Antibody Fv design against an IDEAL domain-containing protein from Bacillales

Target sequence: MEWPNFYSNTYGTNNQQVSGLLSEMLIDEQVRLYRKRTLYQEIDEALAEKDKERFLVLTNELREIMAYEAT

Starting Fv, numbered sequentially along each chain: VH: EVQLQQSGTVLARPGTSVKMSCKASGYIFADYDMHWVKQRPGQGLEWIGSIDPGTGETNYKQKFKGKAKLTAVTSASTAYMEVNSLTNEDSAVYYCTRNFLGIMLDYWGQGTLVTVSA VL: DIQMTQTTSSLSASLGDRVTIGCRASQDIDEYLNWYQQKPDGAVRLLIYYADILESGVPSRFSGSGSGTHFSLTISNLEQEDIGTYFCHQNKSTPLTFGSGTKLEIK

Computed backbone of the complex, before any changes:
Amino acid sequence: MEWPNFYSNTYGTNNQQVSGLLSEMLIDEQVRLYRKRTLYQEIDEALAEKDKERFLVLTNELREIMAYEAT
Amino acid sequence: EVQLQQSGTVLARPGTSVKMSCKASGYIFADYDMHWVKQRPGQGLEWIGSIDPGTGETNYKQKFKGKAKLTAVTSASTAYMEVNSLTNEDSAVYYCTRNFLGIMLDYWGQGTLVTVSA
Amino acid sequence: DIQMTQTTSSLSASLGDRVTIGCRASQDIDEYLNWYQQKPDGAVRLLIYYADILESGVPSRFSGSGSGTHFSLTISNLEQEDIGTYFCHQNKSTPLTFGSGTKLEIK
């Protein structure tokens, strides 16, 4: 259990600290999933507008998120 | 570190079938469609079709409908293609390749050589 | 179906040369045109997508241009490693189609 040992002392898990870490991990994941979804839509918009600079920036951001998810 | 590792060379007789594999690593398999491309000796590249590994939905070039069958096992990060009723015309190198955003084939497997001979 | 035509089937050029490979589409494909390199050993990689965007890790001596029906790939300062066959590829509509390829040799 990497997380409980990371934040707690020898006995028991500090429920406040463990709960806070799990909440932060879930929020980060939710933020990433939301951004991924909006990136697909924004990329479609950039293609429809033939905005290559925006397309490149957005696709690079999406590739970074997808690379992080693979770890 | 994205890699598509294809299965080895196949020597097959006419009238049989071959099933080849494409194992993906370094990315979330279900996030990208997998495409398959045929290249006969001394010839160009020919698109066979694609599969959405999350839903199992496939698209085929008309000439390959009923000839090629694309499947995927998401839990194994592996795409498969089966080519049936083999003839000499099926002797080719077959590539799997990942499609990003429906726009580009950004990573390619090393190819699987299929040789069909009597 | 959209046919992709590469009228030059082979080119022979010297190290350091600038070469241009052409590609035509049978109908308007906007800028949904990609370029691929196939090395002599059969390995294939993406060079250019969306007509003129350079894929990450591809040397800047490669460039693409064009829109609609006429496209080109330019290789500046040709190097030995550029030996191979170059394919254009349209991604506007299915079935996806490739040009017949242009083989580049170093003399």

All structures and binding outcomes here were computed predictions, not measurements.

Round 1. The starting design served as the first template. Heavy-chain Gly26 went to Lys, Asp31 to Asn and Asp106 to Asn, and light-chain Ile53 to Leu. Asp31 had formed a salt bridge with target Lys36 and touched Met66, Gly26 and Asp106 had grazed Ala70 and Arg63 respectively, and Ile53 had rested on Phe55 and Leu56. By the model's reckoning, the variant was a far weaker binder. Asn31 only brushed Lys36, Lys26 and Asn106 made no lasting contact, and Leu53 kept just Phe55. Losing negative charge near basic target residues probably contributed.

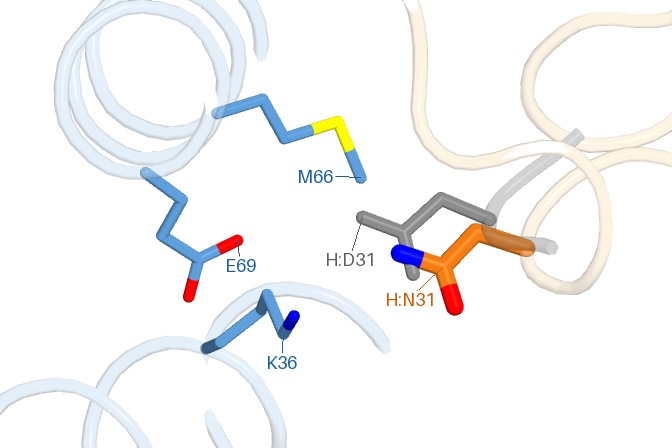
Heavy-chain Asp31 to Asn by target Lys36, Met66 and Glu69, with old side chains gray, new ones orange and target residues blue. Each close-up shows one of several predicted models, with close polar atoms joined by dashes; the text follows the consensus of the predictions, so the two can differ.

Round 2. Light-chain Glu31, salt-bridged to target Lys52, went to Asp. Versus the template, it was predicted to bind about equally well and was not kept. Asp31 held the bridge and packed against Lys52, so either acid appeared to reach.

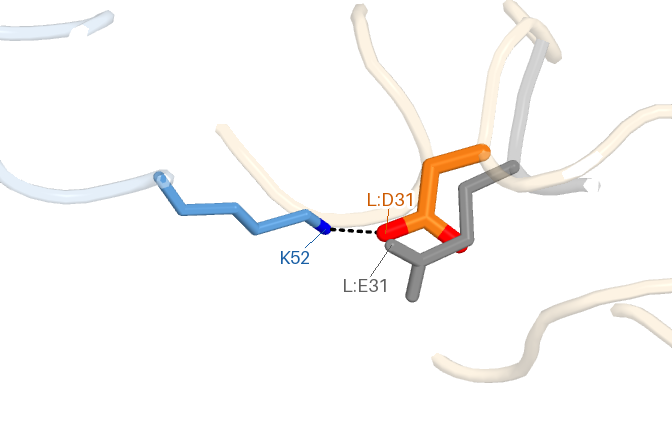
Light-chain Glu31 to Asp by target Lys52.

Round 3. Heavy-chain Leu101, lying against target Tyr40, Ile43, Thr59 and Leu62, went to Ile. This variant was expected to bind more tightly and became the template. Ile101 touched Tyr40 and Phe55. Its earlier branch point may have suited this nonpolar surface, but the contacts alone did not explain the gain.

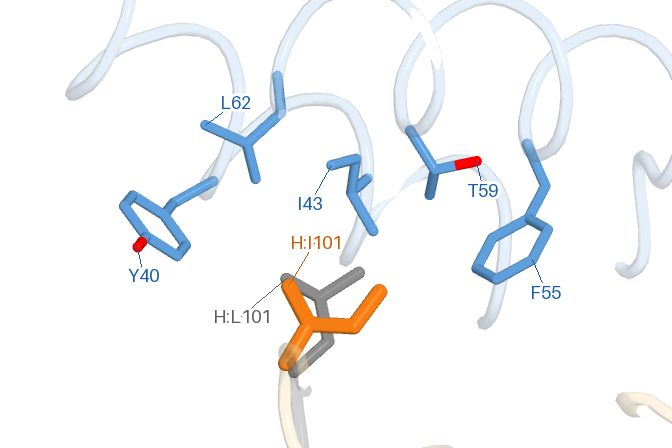
Heavy-chain Leu101 to Ile among target Tyr40, Ile43, Phe55, Thr59 and Leu62.

Round 4. Heavy-chain Tyr27 went to Asp, Phe100 to Tyr and Met104 to Tyr, and light-chain Tyr49 to Glu. Phe100 had sat against target Leu62, Arg63 and Met66, and Tyr49 against Phe55, while Tyr27 had skimmed Ala70 and Met104 Arg63. Predicted binding was judged far worse. No reliable complex emerged, so burying polar groups was only a possible cause.

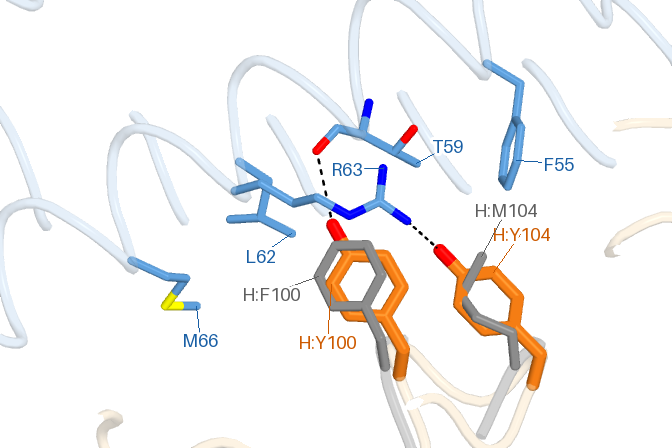
Heavy-chain Phe100 to Tyr and Met104 to Tyr near target Phe55, Leu62, Arg63 and Met66.

Round 5. Heavy-chain Asn99 went to Asp, and light-chain Glu31 to Asp, Ile53 to Leu and Asn91 to Ser. Glu31 had paired with target Lys52 and Ile53 had covered Phe55 and Leu56; neither Asn had a steady contact. The model rated this a stronger binder, and all four edits entered the template. Asp31 and Leu53 kept those partners, Asp99 and Ser91 stayed off the target, and heavy-chain Ile103 lost Leu47. The contacts gave no clear reason for the gain.

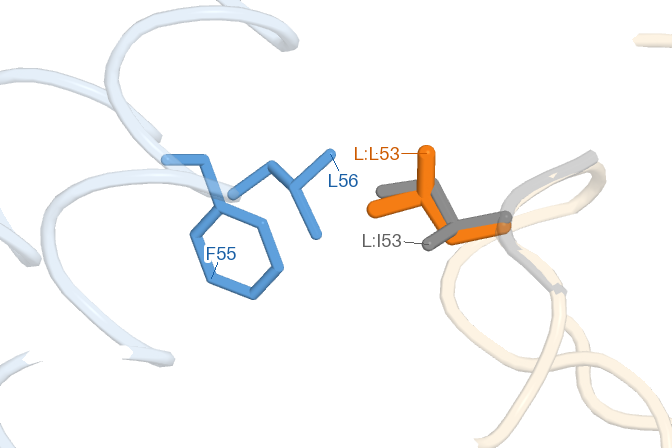
Light-chain Ile53 to Leu by target Phe55 and Leu56.

Round 6. Heavy-chain Asp31 went to Gly, Tyr32 to Leu and Phe100 to Leu, and light-chain Tyr32 to Arg. The heavy-chain residues had all touched target Met66, with Asp31 also bridging to Lys36 and Phe100 covering Thr59, Leu62 and Arg63. Light-chain Tyr32 had touched Leu47. Against the template, modelled binding was far worse. The bridge vanished, Leu100 kept only Arg63 and Met66, Leu32 stayed on Met66, and Arg32 hardly reached Leu47. Lost charge pairing and aromatic surface probably both mattered.

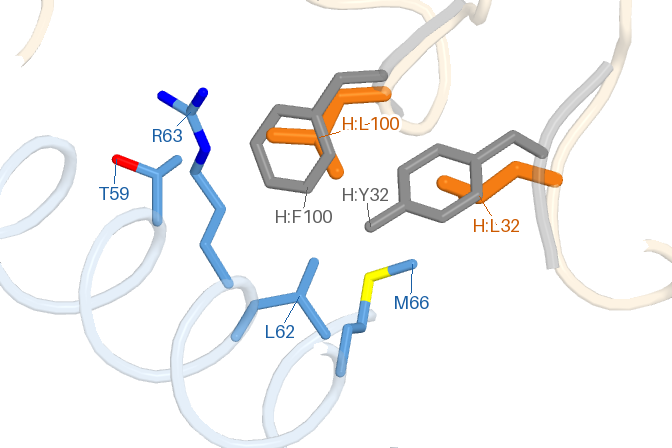
Heavy-chain Phe100 to Leu and Tyr32 to Leu near target Thr59, Leu62, Arg63 and Met66.

Round 7. Heavy-chain Ala30 went to Thr, Ile101 back to Leu and Leu105 to Phe, and light-chain Asp31 back to Glu. Ile101 had by then rested on target Phe55 alone and Asp31 had paired with Lys52; the others had no steady contact. The variant was predicted to bind about as tightly as the template, which stayed. Leu101 regained Tyr40, Ile43 and Leu62, Glu31 kept the bridge, and heavy-chain Asp106 paired with Arg63, but Phe100 lost Met66. Gains and losses may have cancelled.

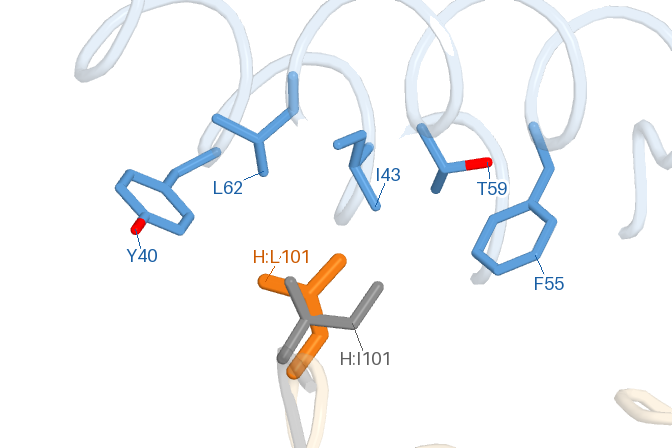
Heavy-chain Ile101 to Leu among target Tyr40, Ile43, Phe55, Thr59 and Leu62.

Round 8. Light-chain Leu96, which had no steady target contact, went to Trp. Its computed binding was judged roughly equivalent, and it was not adopted. Trp96 also stayed clear of the target, which probably explained why its bulk was tolerated. Heavy-chain Ile103 recovered target Leu47 without evident benefit.

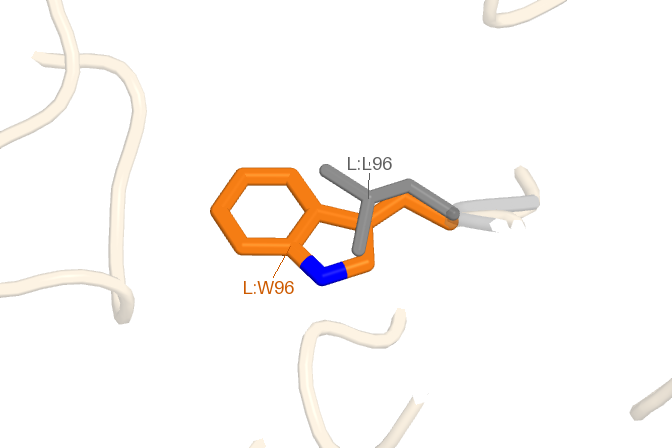
Light-chain Leu96 to Trp, with no target residue close enough to draw.

Round 9. Light-chain Tyr50 went to Gln. It had packed against target Leu47, Lys52 and Phe55 and made a backbone hydrogen bond with Lys52. By the model's reckoning, the variant was a far weaker binder. Gln50 kept the hydrogen bond and Phe55 but lost the other packing, and heavy-chain Phe100 slipped off Met66. The broad ring had probably filled a nonpolar patch that a slim, polar side chain could not.

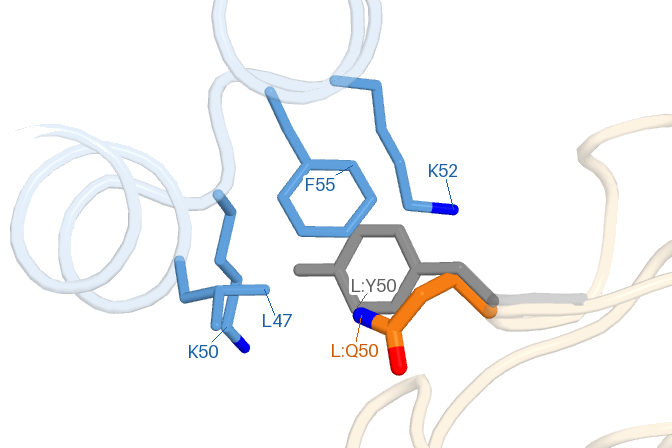
Light-chain Tyr50 to Gln among target Leu47, Lys50, Lys52 and Phe55.

Round 10. Heavy-chain Tyr32 went to Phe, Gly54 to Glu and Ile101 to Leu, and light-chain Leu96 to Trp. Tyr32 had touched target Met66 and Ile101 Phe55, while the others had no steady partner. Versus the template, the variant was predicted to bind worse. Phe32 kept Met66 and Leu101 added Tyr40, Ile43 and Thr59, but heavy-chain Ile28 lost Ala70, Asp31 lost Met66 and Phe100 lost Thr59. As in round 3, the wider contacts of Leu101 brought no apparent advantage, though no edit could be singled out.

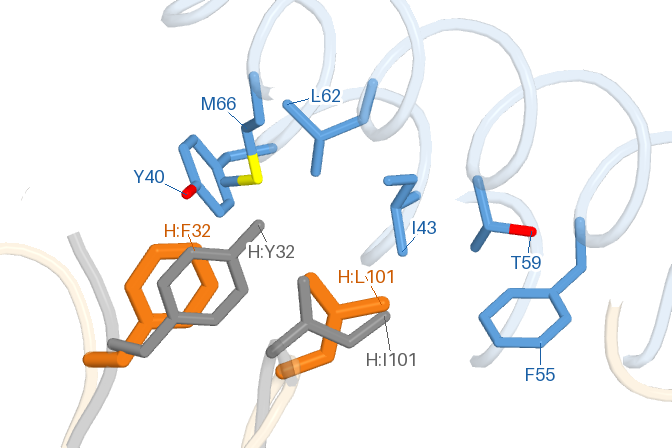
Heavy-chain Ile101 to Leu and Tyr32 to Phe near target Tyr40, Ile43, Phe55, Thr59 and Met66.

Round 11. Heavy-chain Gly26 went to Ala and Tyr27 to Lys, and light-chain Tyr50 to Leu and Asp52 to Arg. The first pair had grazed target Ala70, Tyr50 had covered Leu47, Lys52 and Phe55, and Asp52 had bridged to Lys52. The variant was expected to bind far less tightly. The model could not place it with confidence. Removing the ring and setting a positive charge against Lys52 were both plausible causes.

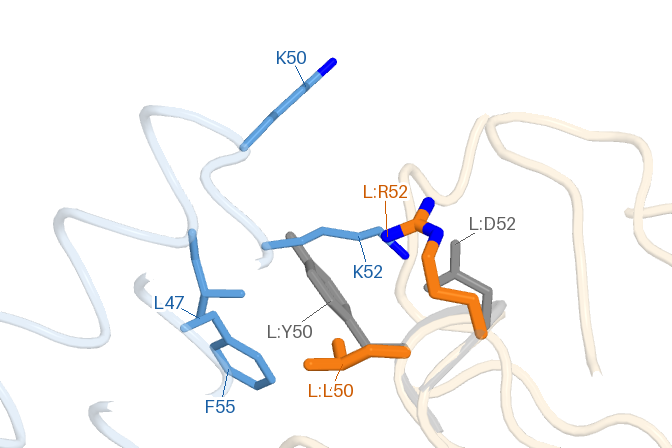
Light-chain Tyr50 to Leu and Asp52 to Arg, overlaid on the template's pose, near target Leu47, Lys50, Lys52 and Phe55.

Round 12. Light-chain Tyr50, on target Leu47, Lys52 and Phe55, went to Lys. Predicted binding was judged far worse, and no dependable pose was found. Lys probably gave up the ring's packing while adding repulsion from target Lys50 and Lys52.

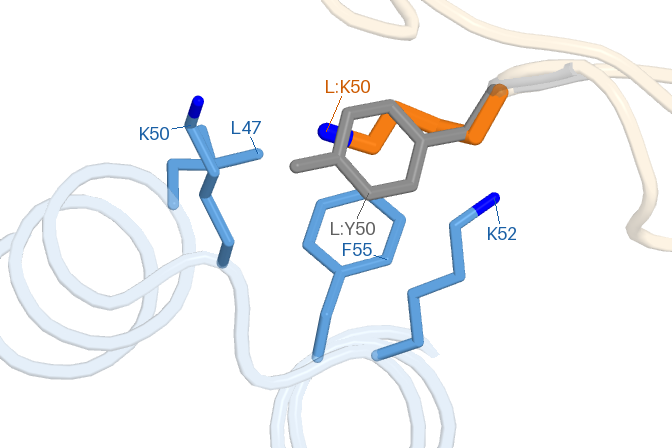
Light-chain Tyr50 to Lys, overlaid on the template's pose, near target Leu47, Lys50, Lys52 and Phe55.

Round 13. Heavy-chain Ala30 went to Thr, and light-chain Tyr49 to Asn, Asp52 to Glu and Leu96 to Trp. Tyr49 had leaned on target Phe55 and Asp52 had paired with Lys52; the others had no steady contact. The model rated this a stronger binder, and it became the template. Glu52 kept the bridge, Asn49 only brushed Phe55 and Arg63, and heavy-chain Ile103 regained Leu47. The longer acid may have met Lys52 more comfortably, but that was not isolated. Trp96 alone had restored the Leu47 contact without a gain.

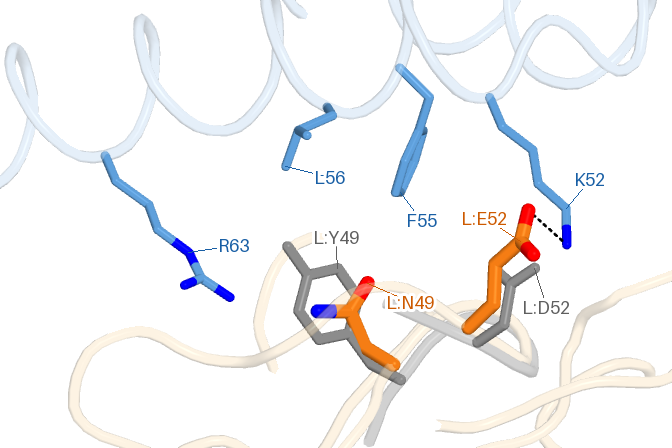
Light-chain Tyr49 to Asn and Asp52 to Glu near target Lys52, Phe55, Leu56 and Arg63.

Round 14. Light-chain Ala51, just within reach of target Lys52, went to Ile. Against the template, modelled binding was far worse. Ile51 packed against Lys52, but light-chain Asp30 lost its salt bridge to target Lys50, light-chain Asp31 its packing on Lys52, and heavy-chain Phe100 its contact with Met66. The added bulk probably displaced better interactions.

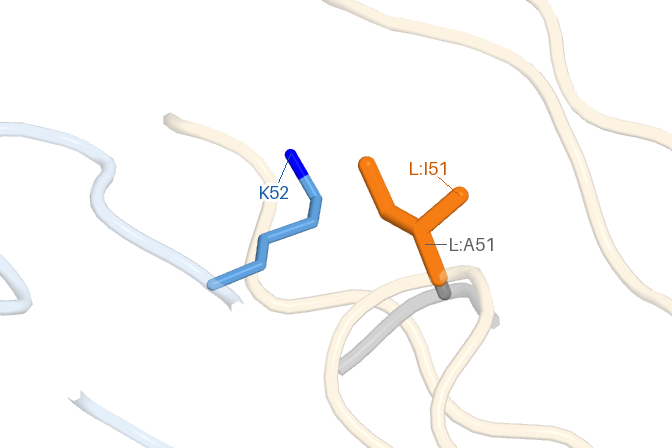
Light-chain Ala51 to Ile by target Lys52.

Round 15. Heavy-chain Tyr32 went to Arg and Phe100 to Ile, and light-chain Tyr50 to Trp and Glu55 to Arg. Tyr32 and Phe100 had shared target Met66, Tyr50 had covered Leu47, Lys52 and Phe55, and Glu55 had bridged to Arg63. The variant was predicted to bind far less tightly. Its placement was uncertain. Charge reversal opposite Arg63 and altered aromatic packing were likely liabilities, and Trp50 could not be judged separately.

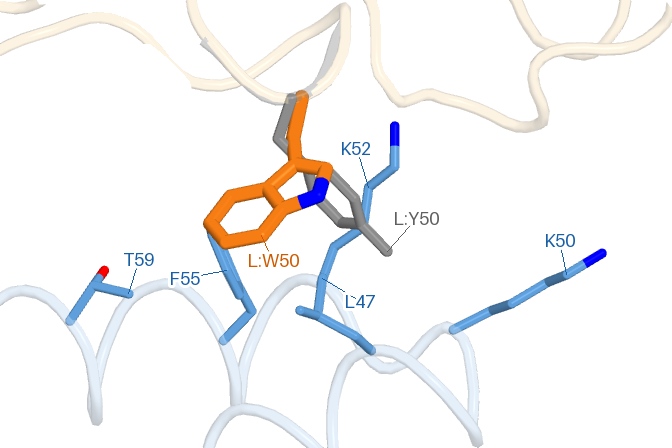
Light-chain Tyr50 to Trp, overlaid on the template's pose, near target Leu47, Lys52, Phe55 and Thr59.

Round 16. Heavy-chain Asp31 went to Ser, and light-chain Asp30 to Asn, Tyr32 to Arg and Tyr50 to Pro. The acids had paired with target Lys36 and Lys50 respectively, both tyrosines had touched Leu47, and Tyr50 had also held Lys52 and Phe55. Computed binding was judged far worse. Both bridges disappeared and Pro50 kept only Leu47. Arg32 formed a new bridge to target Asp44, which apparently could not compensate.

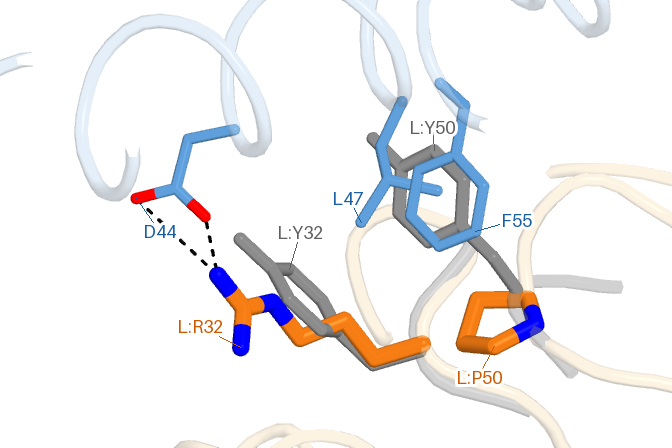
Light-chain Tyr50 to Pro and Tyr32 to Arg near target Asp44, Leu47 and Phe55, with the old binder overlaid on the new pose.

Round 17. Heavy-chain Gly26 went to Ser and Tyr32 to Trp, and light-chain Tyr32 to Ser and Leu53 to Trp. In that order, they had touched target Ala70 lightly, Met66, Leu47, and Phe55 with Leu56. By the model's reckoning, the variant was a far weaker binder. Trp32 kept Met66, but Ser32 left the target and Trp53 traded Phe55 for a hydrogen bond to Asn60. Heavy-chain Ile101 lost Phe55 and Ile103 lost Leu47, suggesting that uncovering this patch outweighed the new contacts.

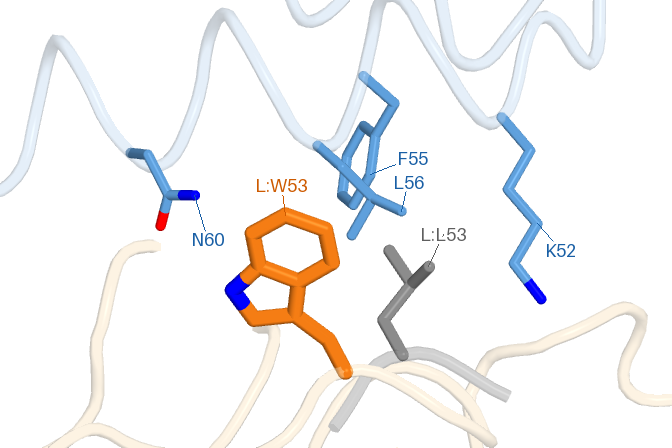
Light-chain Leu53 to Trp near target Lys52, Phe55, Leu56 and Asn60.

Round 18. Heavy-chain Phe100 went to Asp, and light-chain Asp30 to Glu, Tyr50 to Arg and Leu53 to Pro. Phe100 had covered target Thr59, Leu62, Arg63 and Met66, Asp30 had paired with Lys50, and Tyr50 and Leu53 had shared Phe55. Versus the template, it was predicted to bind far worse. No credible pose resulted, probably because charged groups replaced both central rings.

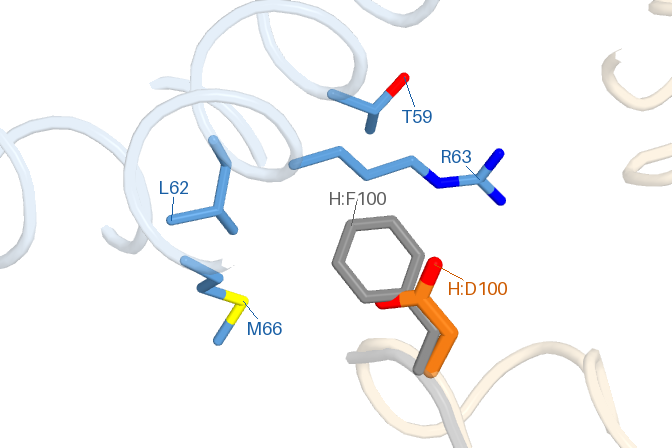
Heavy-chain Phe100 to Asp, overlaid on the template's pose, near target Thr59, Leu62, Arg63 and Met66.

The round 13 design was the best overall, with a confidently modelled interface and far better predicted binding than the start. It carried heavy-chain Thr30, Asp99 and Ile101, and light-chain Asp31, Asn49, Glu52, Leu53, Ser91 and Trp96.

Final sequence: VH: EVQLQQSGTVLARPGTSVKMSCKASGYIFTDYDMHWVKQRPGQGLEWIGSIDPGTGETNYKQKFKGKAKLTAVTSASTAYMEVNSLTNEDSAVYYCTRDFIGIMLDYWGQGTLVTVSA VL: DIQMTQTTSSLSASLGDRVTIGCRASQDIDDYLNWYQQKPDGAVRLLINYAELLESGVPSRFSGSGSGTHFSLTISNLEQEDIGTYFCHQSKSTPWTFGSGTKLEIK

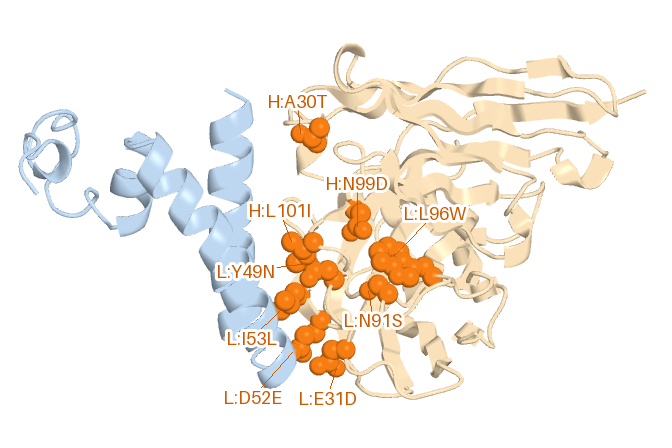
The final complex, with the target pale blue, the binder pale orange and side chains changed from the start as orange spheres.

The predictions favored nonpolar cover of the target's helical face. Light-chain Tyr50, on target Leu47, Lys52 and Phe55, had the clearest support, since both lone replacements cost heavily. Heavy-chain Phe100, on Thr59, Leu62, Arg63 and Met66, also appeared important, though it was only changed alongside other edits. Around them sat Tyr32 of each chain and medium aliphatic residues: heavy-chain Ile28, Ile101 and Ile103, and light-chain Leu53. Ile beat Leu at heavy-chain 101 in the only direct comparison.

The predictions also favored acids facing the basic rim: heavy-chain Asp31 at target Lys36, and light-chain Asp30 at Lys50, Asp or Glu at 31 and 52 against Lys52, and Glu55 at Arg63. They argued against bulk at light-chain 51, against replacing the central rings and, on the evidence of combined edits, against neutralizing or reversing those acids.